A histidine on a helix near the target's N-terminus sat at one end of the binding site, with a proline, a methionine and a tyrosine nearby and a run of acidic residues beyond them. The target was a GIY-YIG endonuclease from Caudoviricetes, possibly a single domain of it, and the binder was a 113-residue nanobody. Every structure and outcome here was predicted by computer, and none came from an assay.

Target sequence: MSLGPTQAHERIDELGLLDASRNPGTYALQVAAPDGVEAVQRQYLTAKGHPLDDGMAERLAACDTVLYVGRSGDVYDRIMDHVDGEVRRASLLEAFDPVDVRGVWPDDDNTDVAERRRAQALAGPATAVWSDGTVF

Starting nanobody: DVQLQASGGGSVQAGGSLRLSCVASQNISRFPVVGWYRQVPGSQRERVALIIYTYISYAGSVEGRFTISRDNAKNSIYLQMNNLKPEDSAVYYCRAGTSDSYWGQGTQVTVSS

Numbering runs sequentially along each chain and follows no antibody scheme. At the start, the nanobody's CDR2 lay against that histidine, His9, and its neighbours, while framework residues and CDR3 met the target's Asp77, Asp81, Asp84 and Glu86. Each variant carried one swap and was compared with the parent sequence, the best design up to that point.

The first variant was Arg95→His in CDR3, where the arginine formed a salt bridge with the target's Asp84. Predicted affinity fell sharply. The nanobody could no longer be placed on the target with confidence. Histidine is shorter and mostly uncharged at neutral pH, so it probably could not replace that ion pair.

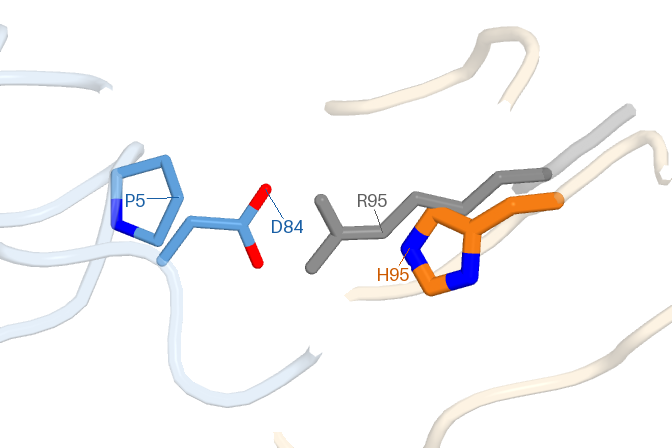
Arg95→His near the target's Pro5 and Asp84, with the old side chain in gray, the new one in orange and target residues in blue. Each close-up shows one of several predicted models, with close polar atoms joined by dashes; the text follows the consensus of the predictions, so the two can differ.

Ser57→Ile changed a CDR2 serine that only grazed the target's Arg22 and Tyr76. Predicted affinity rose, and this became the parent sequence. The isoleucine lay against Tyr76, Asp77 and Met80, probably covering nonpolar surface that serine was too small to reach. Nearby, the binder's Tyr55 moved its hydrogen bond from Arg22 to Asp19, and its Arg47 gained a salt bridge to Asp84, though Gln44 and Arg47 lost hydrogen bonds to the target's backbone.

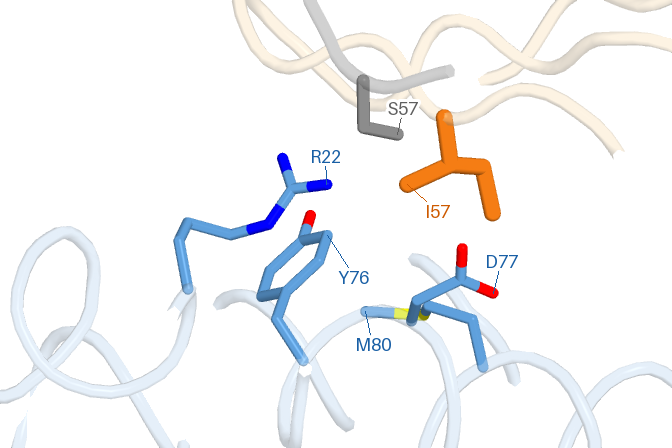
Ser57→Ile with the target's Arg22, Tyr76, Asp77 and Met80.

Tyr53→Ile replaced a CDR2 ring that rested on the target's Thr6, His9 and Glu10 and hydrogen-bonded to Glu10. Predicted affinity held about level, and the tyrosine stayed. Isoleucine touched only His9, while the binder's Ser101 gained a hydrogen bond to Glu86 and its Arg47 lost links to Met80 and Asp84. The bond to Glu10 appeared dispensable, at least with isoleucine here.

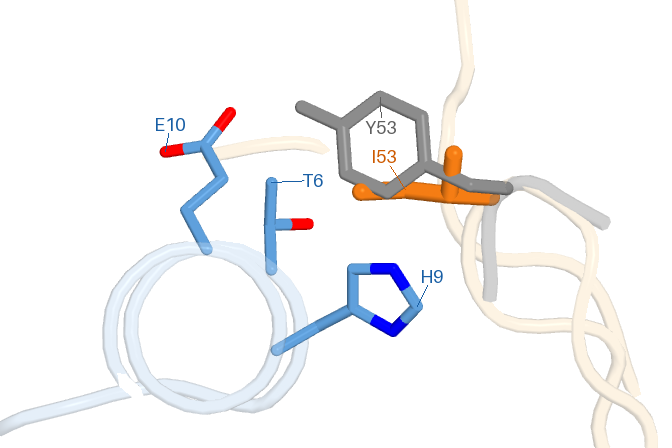
Tyr53→Ile with the target's Thr6, His9 and Glu10.

Next door in CDR2, Ile52→Leu altered a side chain nestled against the target's Pro5, His9 and Met80. The result was a steep fall in predicted affinity, with no reliable binding arrangement. Leucine matches isoleucine in size and greasiness but branches one carbon farther from the backbone, which suggested that shape mattered here.

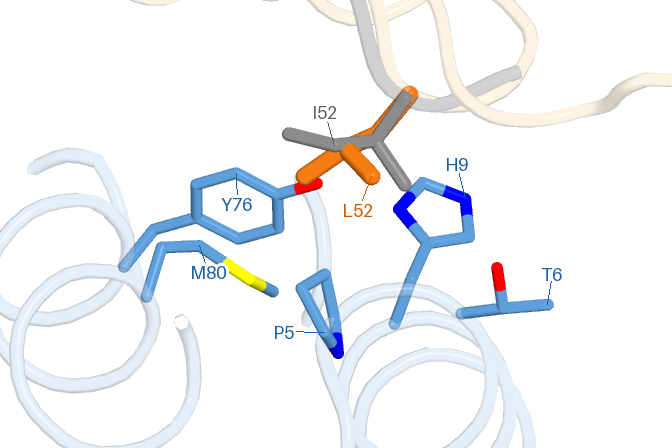
Ile52→Leu among the target's Pro5, Thr6, His9, Tyr76 and Met80.

Ile52→Glu put an acid in place of the same contact with Pro5, His9 and Met80. Predicted affinity fell far below the parent's, and the placement of the nanobody was again uncertain. Burying a carboxylate against proline and methionine would probably be costly, and glutamate also lacks isoleucine's branch next to the backbone.

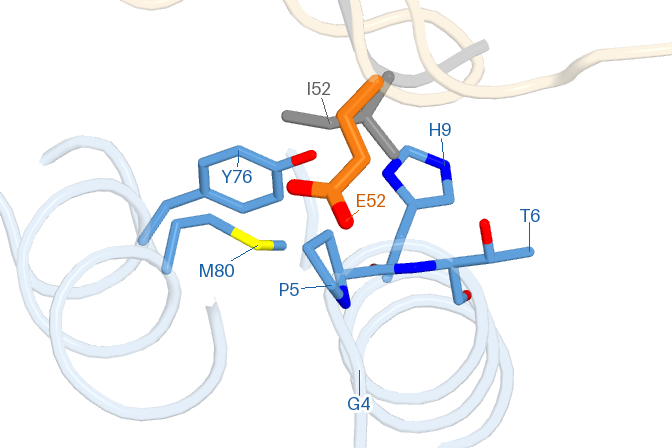
Ile52→Glu laid onto the parent's pose, with the target's Pro5, His9 and Met80 among the residues drawn.

Tyr53→Asn exchanged the ring on the target's Thr6, His9 and Glu10 for a small amide. This brought a large fall in predicted affinity. Asparagine made no lasting contact with the target, and the binder's Pro32, Tyr37 and Tyr55 lost their packing on Thr6, Glu86 and Leu18, respectively. It was probably too short and polar to lie on His9 as tyrosine and isoleucine had.

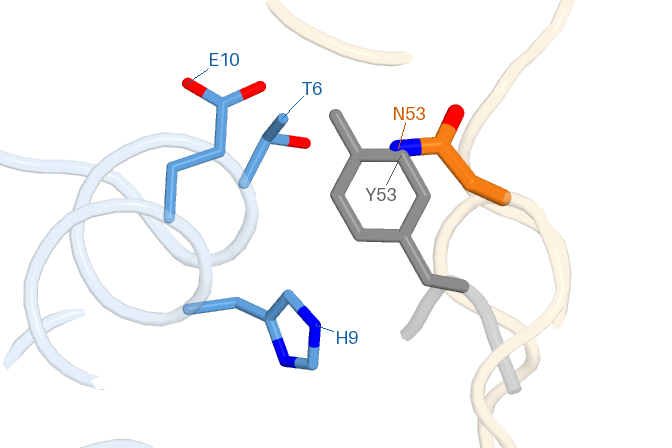
Tyr53→Asn beside the target's Thr6, His9 and Glu10.

With Tyr53→His, a smaller, more polar ring took over from the tyrosine on Thr6, His9 and Glu10. Predicted affinity fell. The new histidine kept a hydrogen bond to the target's Glu10 but none of the packing, and the binder's Tyr55 slipped off Leu18. The hydrogen bond alone seemed a poor substitute for nonpolar contact.

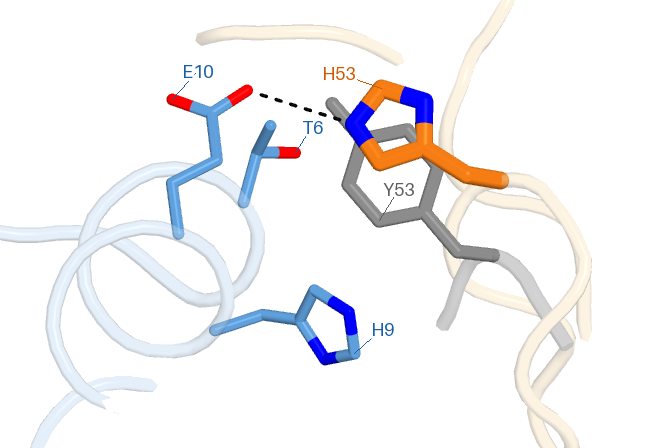
Tyr53→His facing the target's Thr6, His9 and Glu10.

In CDR1, Pro32→Glu replaced a proline that leaned on the target's Thr6. The variant showed a fall in predicted affinity. Glutamate hardly reached Thr6, and the binder's Tyr55 lost its contacts with Leu18 and Asp19. Proline may have helped both through its own packing and by stiffening the loop.

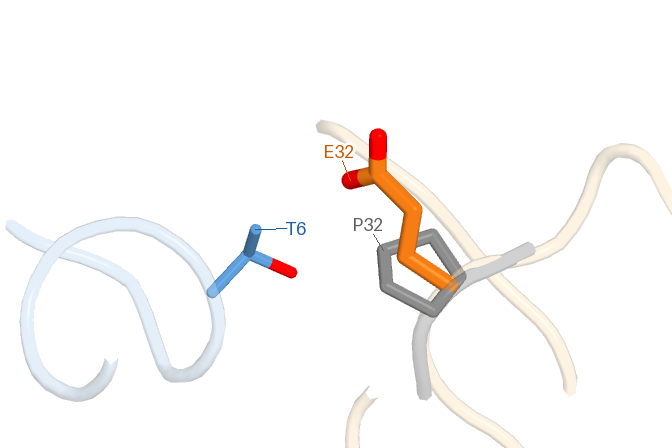
Pro32→Glu next to the target's Thr6.

Thr98→Glu lengthened a CDR3 residue that just brushed the target's Thr6. Predicted affinity rose, and the swap was carried into the parent sequence. Glutamate packed against Pro5 and Thr6 and hydrogen-bonded to both the backbone and side chain of Thr6. Its added reach probably let it engage the start of this helix, where backbone NH groups are often free to donate. The binder's Arg95 and Ser101 also picked up contacts with Glu86.

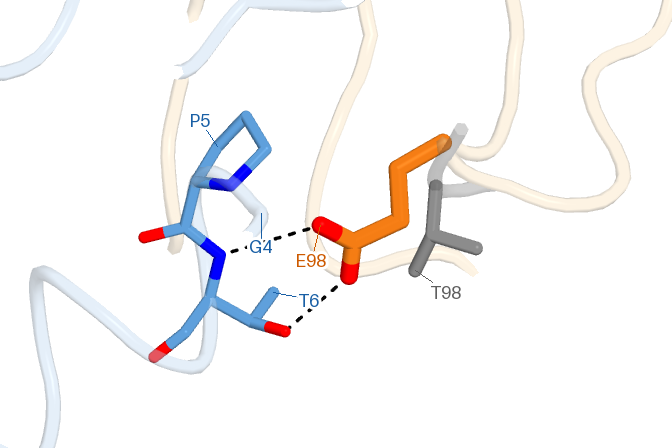
Thr98→Glu with the target's Gly4, Pro5 and Thr6.

Tyr53→Trp enlarged the ring, which in the new parent lay on the target's Thr6 and His9 and hydrogen-bonded to Glu10. Here predicted affinity fell. Tryptophan kept the packing without the hydrogen bond, and the binder's Tyr37 and Arg95 no longer lay against Glu86. Since isoleucine had managed without that bond, the extra bulk may have been to blame by nudging the nanobody out of position.

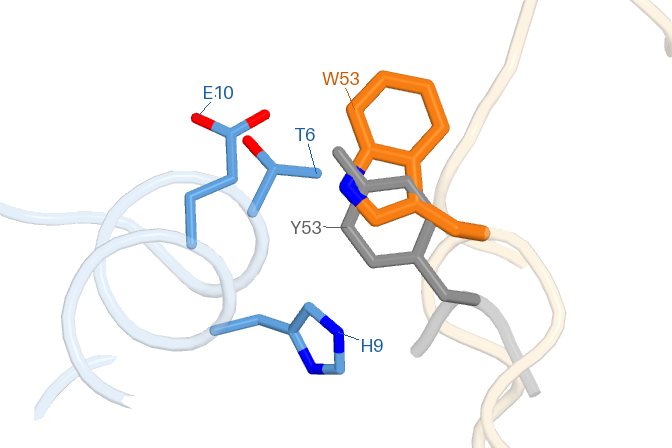
Tyr53→Trp against the target's Thr6, His9 and Glu10.

Tyr53→Met substituted a flexible nonpolar chain for the same ring and its contacts with Thr6, His9 and Glu10. Predicted affinity fell a long way. Methionine still packed on the target's Thr6 and His9, although the binder's Pro32, Arg45 and Tyr55 lost contacts elsewhere. The local contacts did not explain why it fared so much worse than isoleucine, which had touched less.

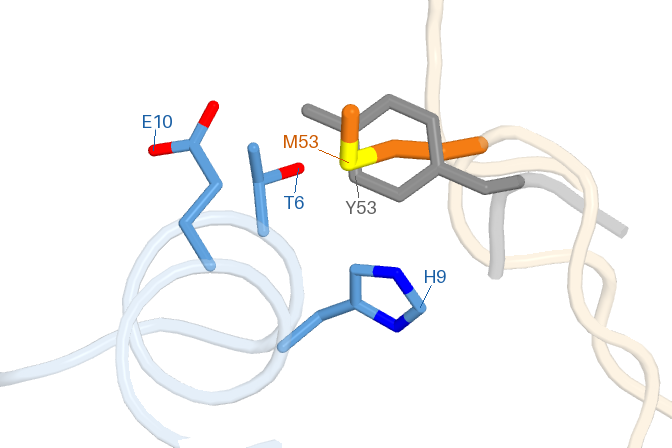
Tyr53→Met with the target's Thr6, His9 and Glu10.

Tyr53→Arg placed a positive charge where the tyrosine had met the target's Thr6, His9 and Glu10. Predicted affinity fell heavily, and no dependable model of the complex emerged. An acid nearby was thus no guarantee of a useful salt bridge. Together with methionine, this hinted that long, flexible side chains suited the position poorly.

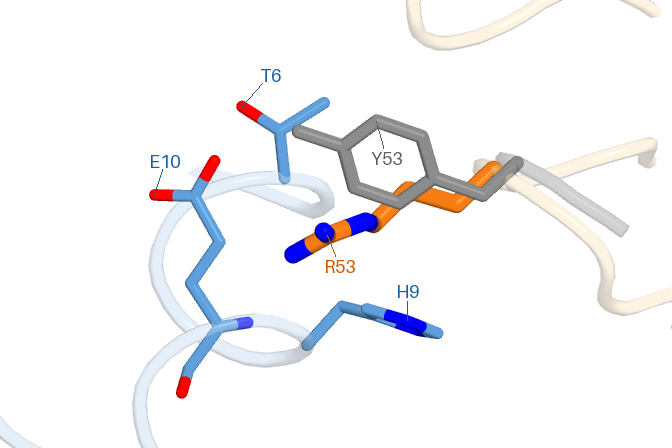
Tyr53→Arg laid onto the parent's pose, beside the target's Thr6, His9 and Glu10.

Glu98→Gln removed the charge from the CDR3 residue that packed on the target's Pro5 and Thr6 and hydrogen-bonded to Thr6. Predicted affinity was essentially unchanged, so glutamate remained. Glutamine kept those contacts and added a hydrogen bond to Gln7. The advantage over threonine therefore seemed to come from length and hydrogen bonding, with little owed to charge.

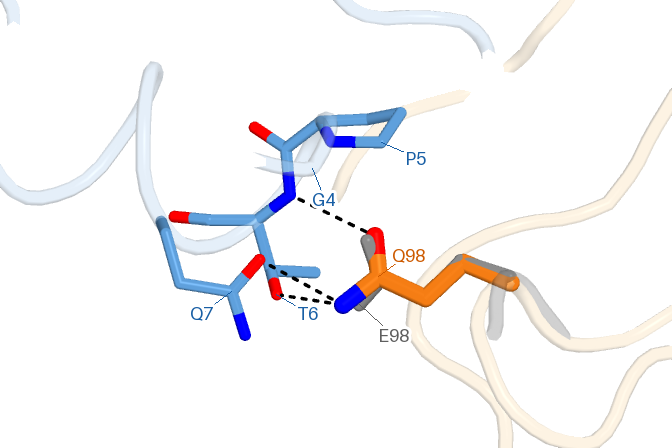
Glu98→Gln with the target's Gly4, Pro5, Thr6 and Gln7.

Ile52→Val trimmed one carbon from the side chain on the target's Pro5, His9 and Met80. Predicted affinity rose, making this the parent sequence. Valine stayed on Pro5 and His9 and gave up Met80, so added contact did not account for the gain. It shares the branch beside the backbone that leucine and glutamate lack, and its smaller size may have eased a tight fit.

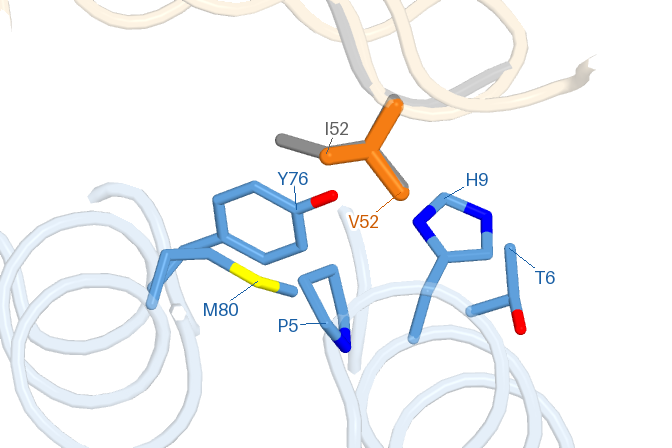
Ile52→Val among the target's Pro5, Thr6, His9, Tyr76 and Met80.

Tyr55→Arg changed a CDR2 tyrosine that packed against the target's His9, Leu18, Arg22 and Tyr76 and hydrogen-bonded to Asp19. A large fall in predicted affinity followed. The arginine formed a salt bridge with Asp19 and still touched Leu18 and Tyr76, but it left His9 and brought its charge close to Arg22. Repulsion and lost packing probably outweighed the new ion pair.

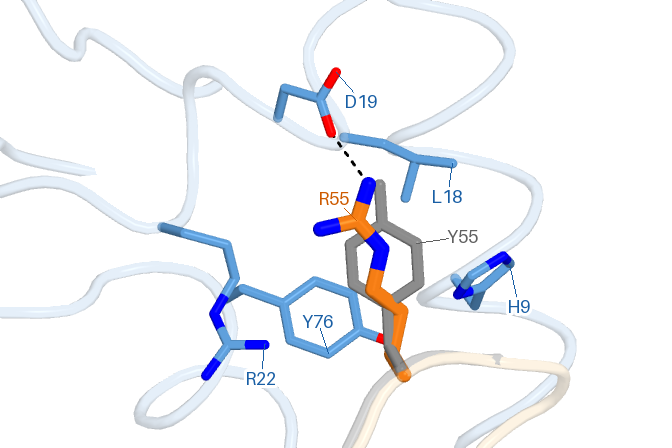
Tyr55→Arg with the target's His9, Leu18, Asp19, Arg22 and Tyr76.

Tyr55→Met took away both the ring that lay among His9, Leu18, Arg22 and Tyr76 and the hydroxyl bonded to Asp19. Predicted affinity stayed about the same, and the parent sequence was kept. Methionine reproduced the packing without the hydrogen bond, suggesting that this part of the target mainly called for uncharged bulk.

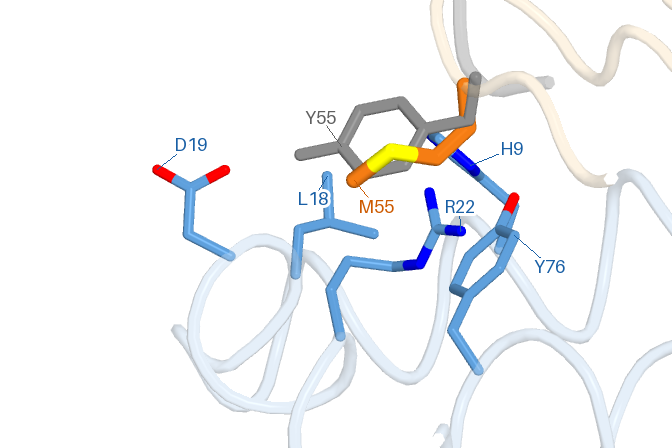
Tyr55→Met with the target's His9, Leu18, Asp19, Arg22 and Tyr76.

The best design overall combined Ser57→Ile, Thr98→Glu and Ile52→Val. Its predicted affinity was far above that of the starting nanobody, and its interface was modelled with confidence.

Final nanobody: DVQLQASGGGSVQAGGSLRLSCVASQNISRFPVVGWYRQVPGSQRERVALIVYTYIIYAGSVEGRFTISRDNAKNSIYLQMNNLKPEDSAVYYCRAGESDSYWGQGTQVTVSS

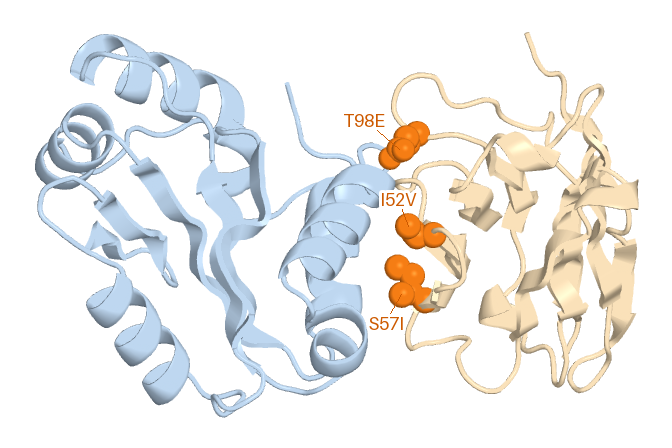
The whole final complex, with the target in pale blue, the binder in pale orange and the side chains that differ from the start as orange spheres.

The predictions favored a binder whose CDR2 fitted closely around the target's His9. Binder position 52 did best with a small, β-branched side chain on Pro5 and His9, and position 57 with isoleucine across Tyr76, Asp77 and Met80. Position 55 took a large uncharged residue, tyrosine or methionine, against Leu18 and its neighbours. Position 53 was selective, with only isoleucine matching tyrosine. At the start of the target's first helix, the predictions favored proline at binder position 32 and a longer hydrogen-bonding residue, glutamate or glutamine, at 98.

On the acidic side, they favored keeping the binder's Arg95 paired with Asp84. The framework's Arg45 and Arg47 added salt bridges to Glu86, Asp81 and Asp84, and Tyr37 and Trp103 added packing, though none of these framework residues was varied. The choices to avoid, by these predictions, were leucine or an acid at 52, an acid at 32, histidine at 95, and small polar, oversized or long flexible side chains at 53. Arginine was disfavored at both 53 and 55 despite the acids beside them, and at 55 it brought a like charge up against the target's Arg22.